Fitting an antibody to a helix-turn-helix protein

The target is a helix-turn-helix type 11 domain-containing protein from unclassified Deltaproteobacteria, and the binder is an antibody Fv. All structures and binding outcomes here are computed predictions, not measurements.

Target sequence: MLFDKKEWSDLVMIAEMELVTRMLLCEYCNLFDSKGQAITKPKVLARTVGVTEKDVRKHLTLAKNAGWLETIDIDGHKGYRATVPV

Starting design: VH: EVQLLESGGGLVQPGGSLRLSCAASGITFEPKDALYWVRQAPGKGLEWIGSIHLYNGGKTYYADSAKGRFTISRDNSKNTLYLQMNSLRAEDTAVYYCARLSRSDGEIFALWGQGTLVTVSS VL: DIQMTQSPSSLSASVGDRVTITCQASESVFKYSLAWYQQKPGKAPKLLIYRADDLQSGVPSRFSGSGSGTDFTLTISSLQPEDFATYYCQQRDIGRDIRYTFGGGTKVEIK

The predicted pose of the binder on its target:
């Protein structure tokens, strides 16, 4: 099944989470491929959202632990796959 | 091998209290898992009672029928989920199931216990 | 709360028949939120379908789900004797106050 970017982002918008986490997930969503995967681009995300790279890593980890992201390796680079919490 | 096992059911009088346990074996609860209690009165359908979402600070949610009377908690060291039931009524008579939802590689997995009977009667 | 209304409440069918069970939500729900469970007498429920149309591993391919918005369907393409059971739909509202709701169930009897 192909990744449904709109459904994922709609769920992110209604779920309970910190504002910074939501903003980062919405911006990260723009990087996902058709399989819902993207390498981590902390510098780009930090600039776009207006936070530090440390904050990007913190909040992406919070999102992963809450079930919105799953860590994967993309050609030797750290990335994430979009998931939905159970 | 991998299972959830409910215990603590039995006969209790109206107004009484009872604590159910749900012990996991062969697995450890993960931060992204959701655990919940579902009950089924004799001859009736399934009713969600409440849930605990393990990473989100252990935040709990309850059906209206349970709010103010039931409390969901867990003991990480014992790999066990609890349901504390207070102010029990006859309509709380049911088989109580615990369940775990988890996800791996995009697929959702559900694990259910066998249930424990609670009877509220004089 | 989102109410889930199942139809029919019961049915009888012959082995080999196509069986269709419907579930209607009182307001629109995401496909992610919709699951189907099977329960046989004396047993715990078993997950058949998640995200409205994704078949759980180990579930026979004769089971399928479809639908979106308020209307969802479980189909058994060729009913088998082991499909005697009660079927429940479930929605999961993952908003700020998480609430789960089961449908009333559909009892399937084999003629």
């Amino acid at each position: 099944m192909l990744f449904d970017k709109k459904e994922w982002s709609d769920l992110v918008m209604i779920a309970e989470m910190e504002l910074v986490t939501r903003m980062l997930l919405c911006e990260y969503c723009n990087l996902f491929d058709s399989k819902g995967q993207a390498i981590t681009k902390p510098k780009v995300l930090a600039r776009t959202v207006g936070v530090t790279e440390k904050d990007v890593r913190k909040h992406l980890t919070l999102a992963k632990n809450a079930g919105w992201l799953e860590t994967i390796d993309i050609d030797g680079h750290k990335g994430y796959r979009a998931t939905v919490p159970v | 091998e991998v299972q959830l096992l409910e215990s603590g059911g039995g006969l209790v009088q109206p107004g009484g209290s009872l604590r159910l346990s749900c012990a996991a074996s062969g697995i450890t609860f993960e931060p992204k898992d959701a655990l919940y209690w579902v009950r089924q009165a004799p001859g009736k359908g399934l009713e969600w009672i409440g849930s605990i979402h393990l990473y989100n600070g252990g935040k709990t949610y309850y059906a209206d029928s349970a709010k103010g009377r039931f409390t969901i908690s867990r003991d990480n060291s014992k790999n066990t989920l609890y349901l504390q039931m207070n102010s029990l009524r006859a309509e709380d008579t049911a088989v109580y199931y615990c369940a775990r939802l988890s996800r791996s590689d995009g697929e959702i997995f559900a694990l259910w216990g066998q249930g424990t009977l609670v009877t509220v009667s004089s | 709360d989102i109410q889930m209304t199942q139809s029919p409440s019961s049915l009888s069918a012959s082995v080999g028949d196509r069986v269709t069970i419907t579930c209607q939500a009182s307001e629109s729900v995401f496909k992610y939120s919709l699951a189907w469970y099977q329960q046989k007498p004396g047993k715990a429920p078993k997950l058949l379908i998640y995200r409205a149309d994704d078949l759980q591993s180990g579930v026979p391919s004769r089971f399928s789900g479809s639908g979106s918005g308020t209307d969802f369907t479980l189909t058994i393409s060729s009913l088998q004797p082991e499909d005697f059971a009660t079927y429940y739909c479930q929605q999961r509202d993952i908003g700020r106050d998480i609430r789960y709701t089961f449908g009333g169930g559909t009892k399937v009897e084999i003629k």

Antibody residues carry H: for the heavy chain or L: for the light chain, and target residues have no prefix. Numbering runs sequentially along each chain.

The starting design surrounds V86, the last residue of the target sequence, with H:A34, H:L101, H:I108 and L:R92. On the target helix bearing E7, D10 and L11, L:F30 lies across all three, while L:Y32 and L:I94 also meet L11. Elsewhere, H:K59 pairs with E16, H:Y55 rests on A66, and CDR-L2 touches M1. Each variant is built from and compared with the best design so far, called the parent.

Problem: Is the H:K59R variant worth synthesizing if my goal is tighter binding?

Solution: Probably not; predicted binding looks unchanged. Lysine lies against E16 and forms a salt bridge with it. Arginine keeps the bridge without the packing, so either positive side chain seems to serve. The parent keeps lysine.

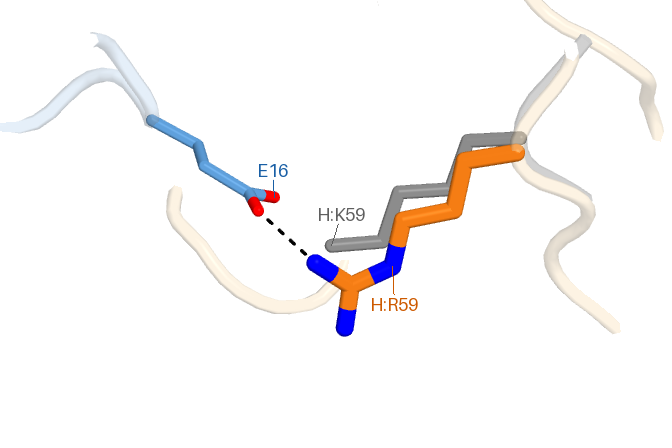
H:K59R beside E16, with the old side chain in gray, the new one in orange and the target's residues in blue. Here and below, any dashes link polar atoms that lie close in one sampled model; the text counts only contacts that most of the models share.

Problem: Please excuse the basic question, but what does H:A34F do to affinity?

Solution: It reduces predicted affinity. Alanine sits directly against V86, and with phenylalanine the antibody cannot be placed reliably. A plausible reading is that the space around V86 fits a methyl group but not a ring. Alanine stays.

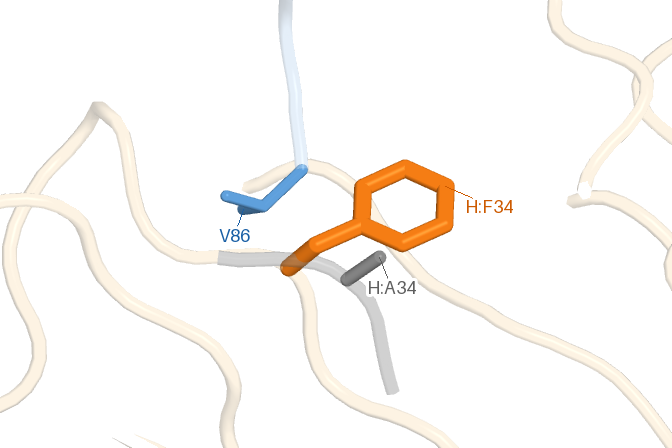
H:A34F shown with target V86.

Problem: Does L:F30L/L:D53N make the association with the target less stable?

Solution: Yes, the modelled association is less stable, and neither substitution is kept. In the parent, L:F30 covers E7, D10 and L11, while L:D53 only grazes M1. The variant's binding geometry is uncertain. Leucine may cover the helix less well than a flat ring, but the two substitutions cannot be judged separately.

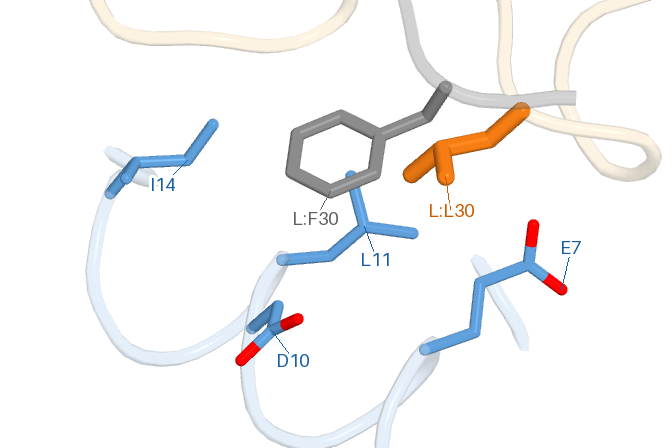
L:F30L shown with target E7, D10, L11 and I14.

Problem: I'm worried H:D33E might wreck binding. Should I be?

Solution: No, it is predicted to leave binding alone. Aspartate and the longer glutamate both just brush V86, so the extra reach apparently finds nothing useful. The parent stands.

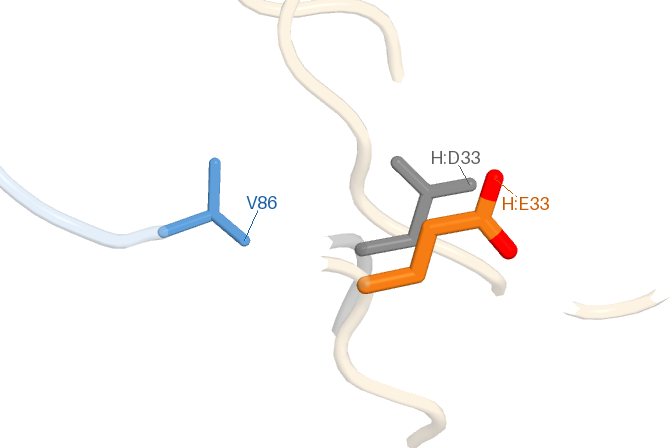
H:D33E shown with target V86.

Problem: Give a verdict on H:R103T: tighter, looser, or the same?

Solution: Tighter, by prediction, and this variant becomes the parent. Arginine leans on T83 and hydrogen bonds to the V84 backbone. Threonine only skims E70, V84 and V86, while L:Y32 gains packing against E7. The local contacts do not explain the gain, though a shorter side chain in CDR-H3 may let the rest of the interface settle.

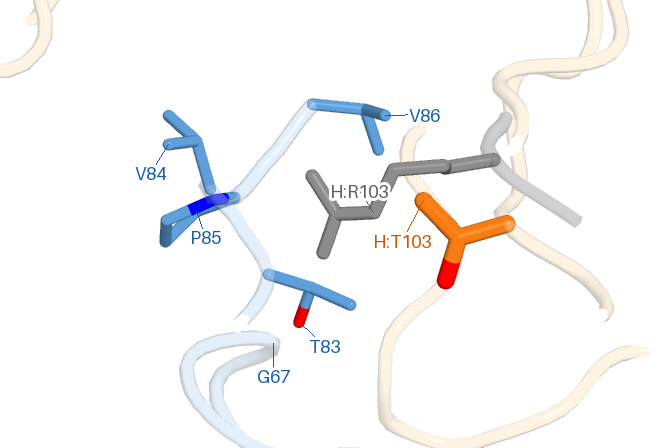
H:R103T shown with target G67, T83, V84, P85 and V86.

Problem: If I want tighter binding, is H:K32N worth making?

Solution: Probably not; computed binding is about the same. This position hydrogen bonds to N65 backbone to backbone, which asparagine does as readily as lysine. L:Y32 and L:R51 pick up contact with M1, to no clear benefit. Lysine stays.

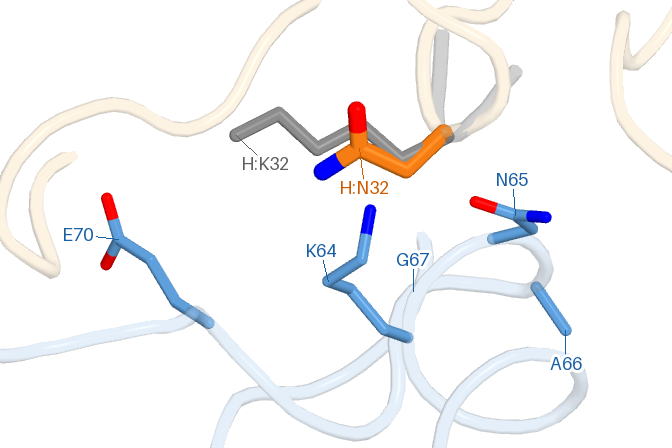
H:K32N shown with target K64, N65, A66, G67 and E70.

Problem: A basic question: what does H:S104T do to affinity?

Solution: It leaves predicted affinity alone. Serine and threonine both make only glancing contact with E70, and new packing between H:T103 and T83 makes no evident difference. The substitution is not kept.

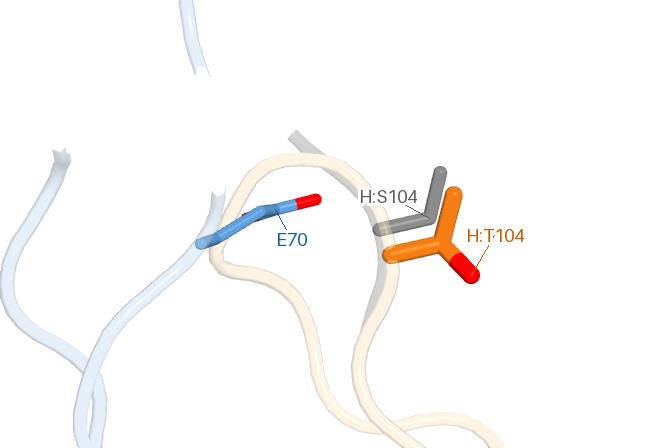
H:S104T shown with target E70.

Problem: Does H:Y36E destabilize the complex?

Solution: No, modelled stability is about the same. Tyrosine lightly touches V86, and glutamate has no lasting contact with the target. L:Y32 also loses its backbone hydrogen bond to E7, and L:R92 loses its bond to the P85 backbone and its packing against V86. The contacts do not explain why these losses cost so little. The parent keeps tyrosine.

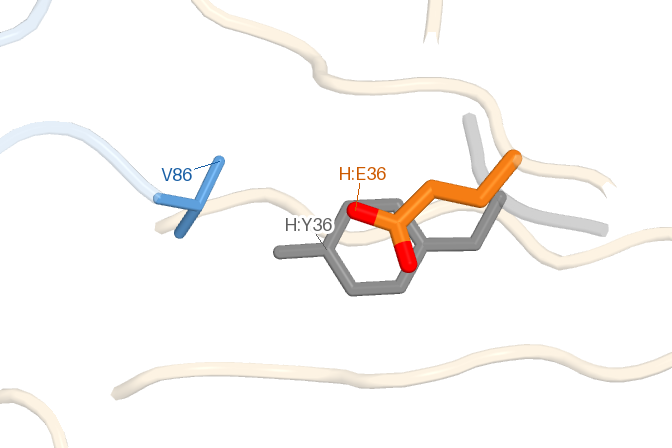
H:Y36E shown with target V86.

Problem: Should I worry that L:G95D might wreck binding?

Solution: Yes, binding is predicted to worsen, so glycine stays. Glycine grazes I14 and E16, whereas aspartate grazes only I14. The backbone bond from L:Y32 to E7 disappears, but the previous variant lost that without harm. More likely, a negative charge is unwelcome near E16, or the loop needs glycine's flexibility.

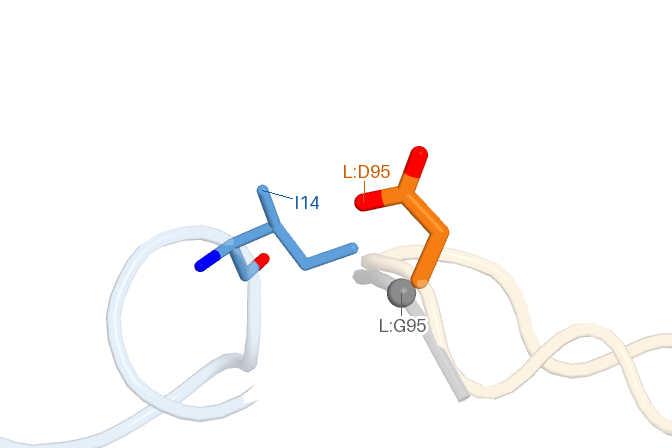
L:G95D shown with target I14.

Problem: What is the verdict on L:Y100H: tighter, looser, or the same?

Solution: The same, as modelled. Tyrosine hydrogen bonds to the V86 backbone, while the shorter histidine makes no consistent contact, and L:R51 gains packing against M1. That hydrogen bond appears dispensable here. The parent is unchanged.

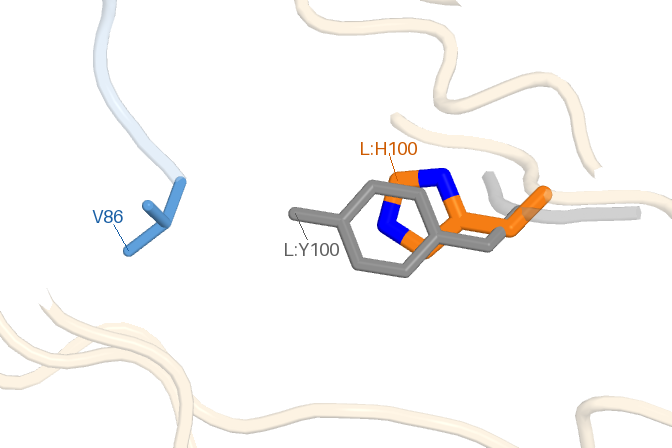
L:Y100H shown with target V86.

Problem: Is H:L101T/L:F30V worth synthesizing for tighter binding?

Solution: No, it is predicted to bind far worse and is dropped. In the parent, H:L101 presses against V86, and L:F30 spans E7, D10, L11 and I14. With smaller, beta-branched residues at both positions, no dependable bound arrangement emerges. Lost hydrophobic coverage is a likely cause, though either substitution or both could be responsible.

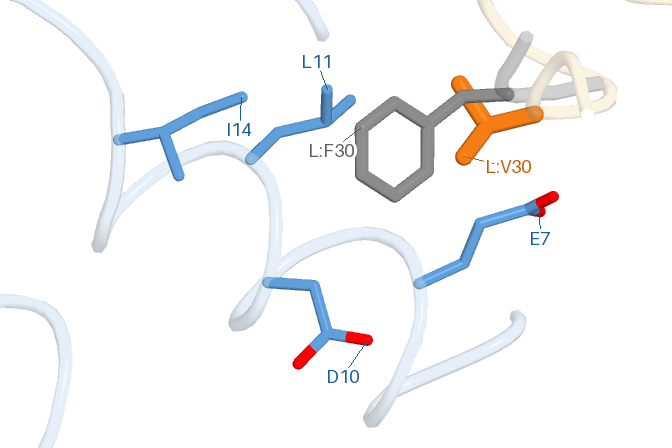
L:F30V shown with target E7, D10, L11 and I14.

Problem: Forgive a simple question, but what does H:P31R/H:S104Y do to affinity?

Solution: It lowers computed affinity, and the parent stands. Proline rests against N65, which arginine hardly touches, and tyrosine engages E70 no more than serine did. New contacts from H:Y55 to P85 and L:R51 to M1 do not compensate. The looser fit at N65 may matter, but so may the bulk of tyrosine.

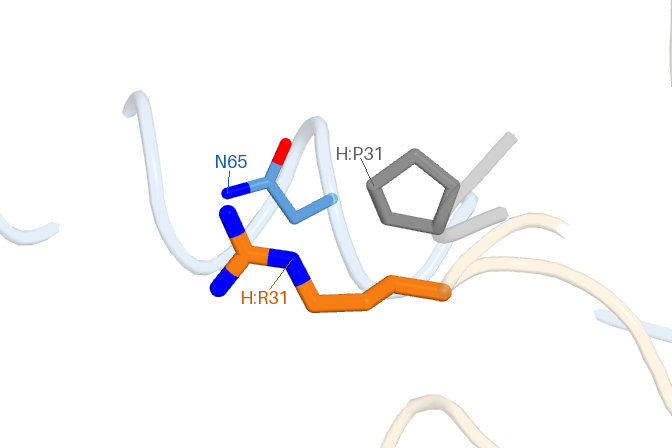
H:P31R shown with target N65.

Problem: Does L:R92E make the association less stable?

Solution: Yes, it is predicted to be far less stable. In the parent, arginine hydrogen bonds to the P85 backbone and lies along V86. With glutamate, the complex has no trustworthy placement. A carboxylate cannot donate that bond and may be repelled by the target's C-terminus. Arginine stays.

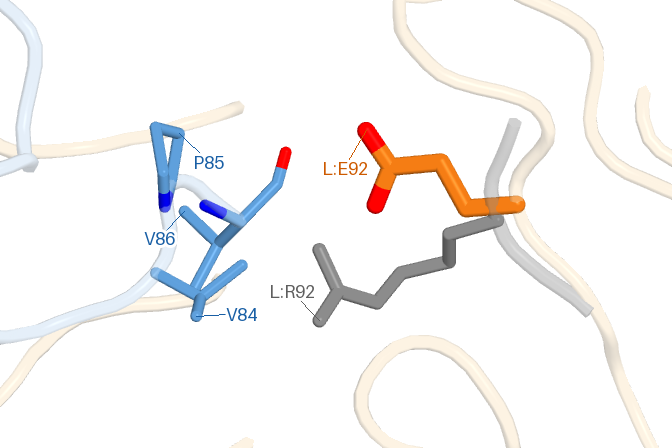
L:R92E laid onto the parent's pose, with target V84, P85 and V86.

Problem: I'm concerned H:S102Y might ruin binding. Should I be?

Solution: No, predicted binding hardly moves. Despite its size, tyrosine only brushes V86, just as serine does, which suggests that the side chain points away from the interface. It is not carried forward.

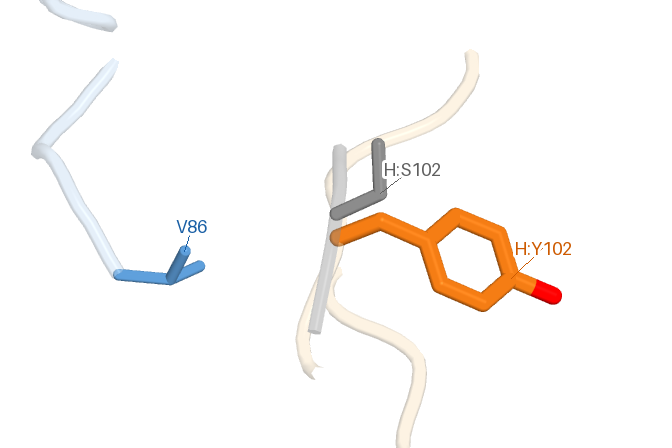
H:S102Y shown with target V86.

Problem: Give a verdict on L:K31T: tighter, looser, or the same?

Solution: Tighter, in the prediction, and it joins the parent. Lysine holds E7 through a backbone hydrogen bond alone. Threonine keeps that bond and adds one from its side chain. A short hydroxyl group held near the backbone seems to suit this glutamate better than a long, flexible positive side chain.

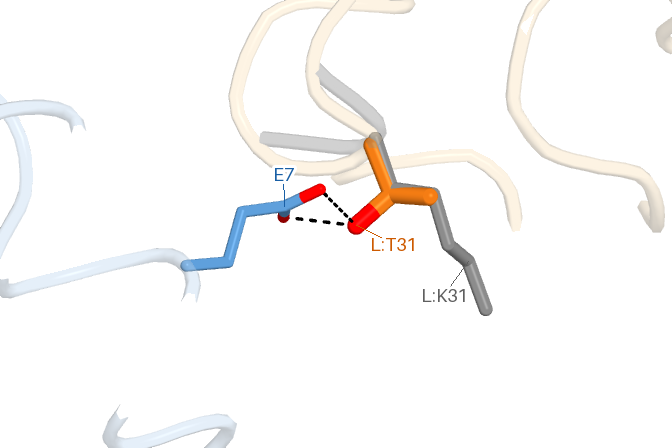
L:K31T shown with target E7.

Problem: Is L:S33L worth making if I am after tighter binding?

Solution: Yes, likely worth it; predicted binding improves, and the variant becomes the parent. Serine scarcely reaches L11, whereas leucine settles against it. The gain probably comes from burying more of this hydrophobic spot on the helix.

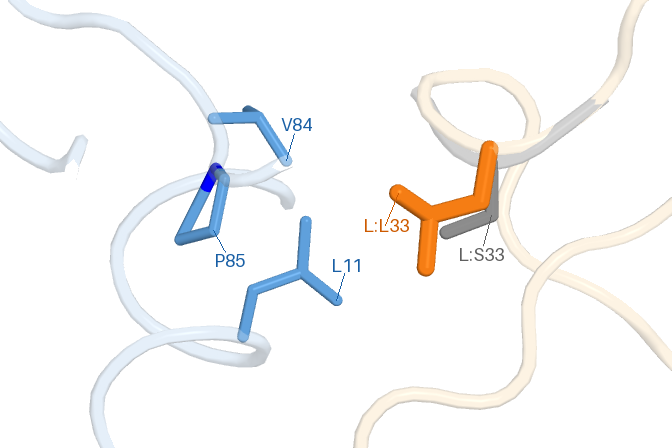
L:S33L shown with target L11, V84 and P85.

Problem: Another basic question: what does L:F30Y/L:Y100R do to affinity?

Solution: It raises predicted affinity, and both substitutions are carried forward. L:Y30 keeps the ring's contacts with E7, D10, L11 and I14 and adds a hydrogen bond to D10. L:R100 preserves the bond to the V86 backbone, and its charge may suit the C-terminus. L:I94 also gains packing against I14 and A15. Neither substitution appears alone, so the credit cannot be divided.

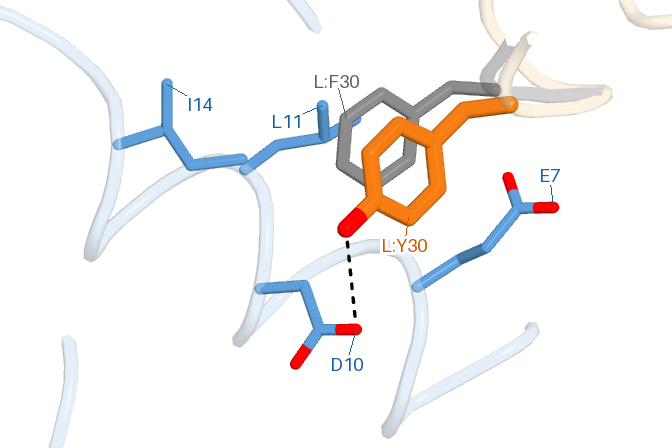
L:F30Y shown with target E7, D10, L11 and I14.

Problem: Does H:P31E/H:S104K make the complex less stable?

Solution: No, computed stability is about the same. Glutamate keeps proline's contact with N65 and adds a hydrogen bond, while lysine, like serine, only skims E70. L:R96 also gains packing and a salt bridge with E16. These extra polar contacts bring no clear benefit, perhaps because they replace similar bonds to water. The parent stands.

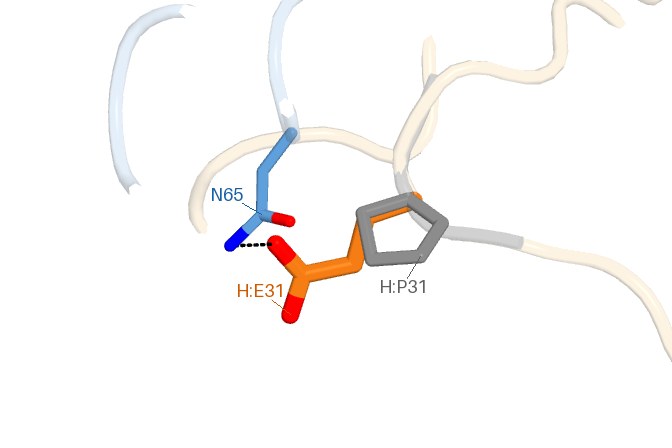
H:P31E shown with target N65.

The best design overall is H:R103T/L:F30Y/L:K31T/L:S33L/L:Y100R. It is predicted to bind far better than the starting design, and its interface is modelled with confidence.

Final design: VH: EVQLLESGGGLVQPGGSLRLSCAASGITFEPKDALYWVRQAPGKGLEWIGSIHLYNGGKTYYADSAKGRFTISRDNSKNTLYLQMNSLRAEDTAVYYCARLSTSDGEIFALWGQGTLVTVSS VL: DIQMTQSPSSLSASVGDRVTITCQASESVYTYLLAWYQQKPGKAPKLLIYRADDLQSGVPSRFSGSGSGTDFTLTISSLQPEDFATYYCQQRDIGRDIRRTFGGGTKVEIK

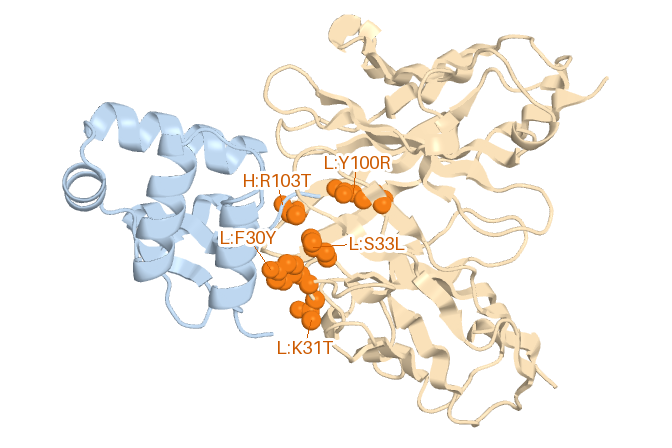
The whole final complex, with the target in pale blue, the binder in pale orange and the side chains that differ from the start as orange spheres.

So what does this target want from a binder? Along the helix from E7 to I14, the predictions favor hydrophobic coverage edged with hydrogen bond donors. That means an aromatic ring at L:30, a small hydroxyl side chain at L:31 for E7, and leucine at L:33 for L11. L:Y32 and L:I94 extend this surface toward V84, P85 and W68.

Around V86, they favor a snug pocket made of small H:A34 and aliphatic H:L101 and H:I108, with arginine at L:92 bonding to the target backbone. The best design also has arginine at L:100, while nearby H:103 does better with threonine than with arginine. Farther out, either lysine or arginine at H:59 pairs with E16, and the single substitutions at H:32, H:33, H:102 and H:104 make little difference.

The predictions argue against a bulky ring at H:34 and against acidic residues at L:95 and especially L:92. Shrinking L:F30 or H:L101 looks risky too, as does H:P31R/H:S104Y, although that evidence comes only from paired substitutions.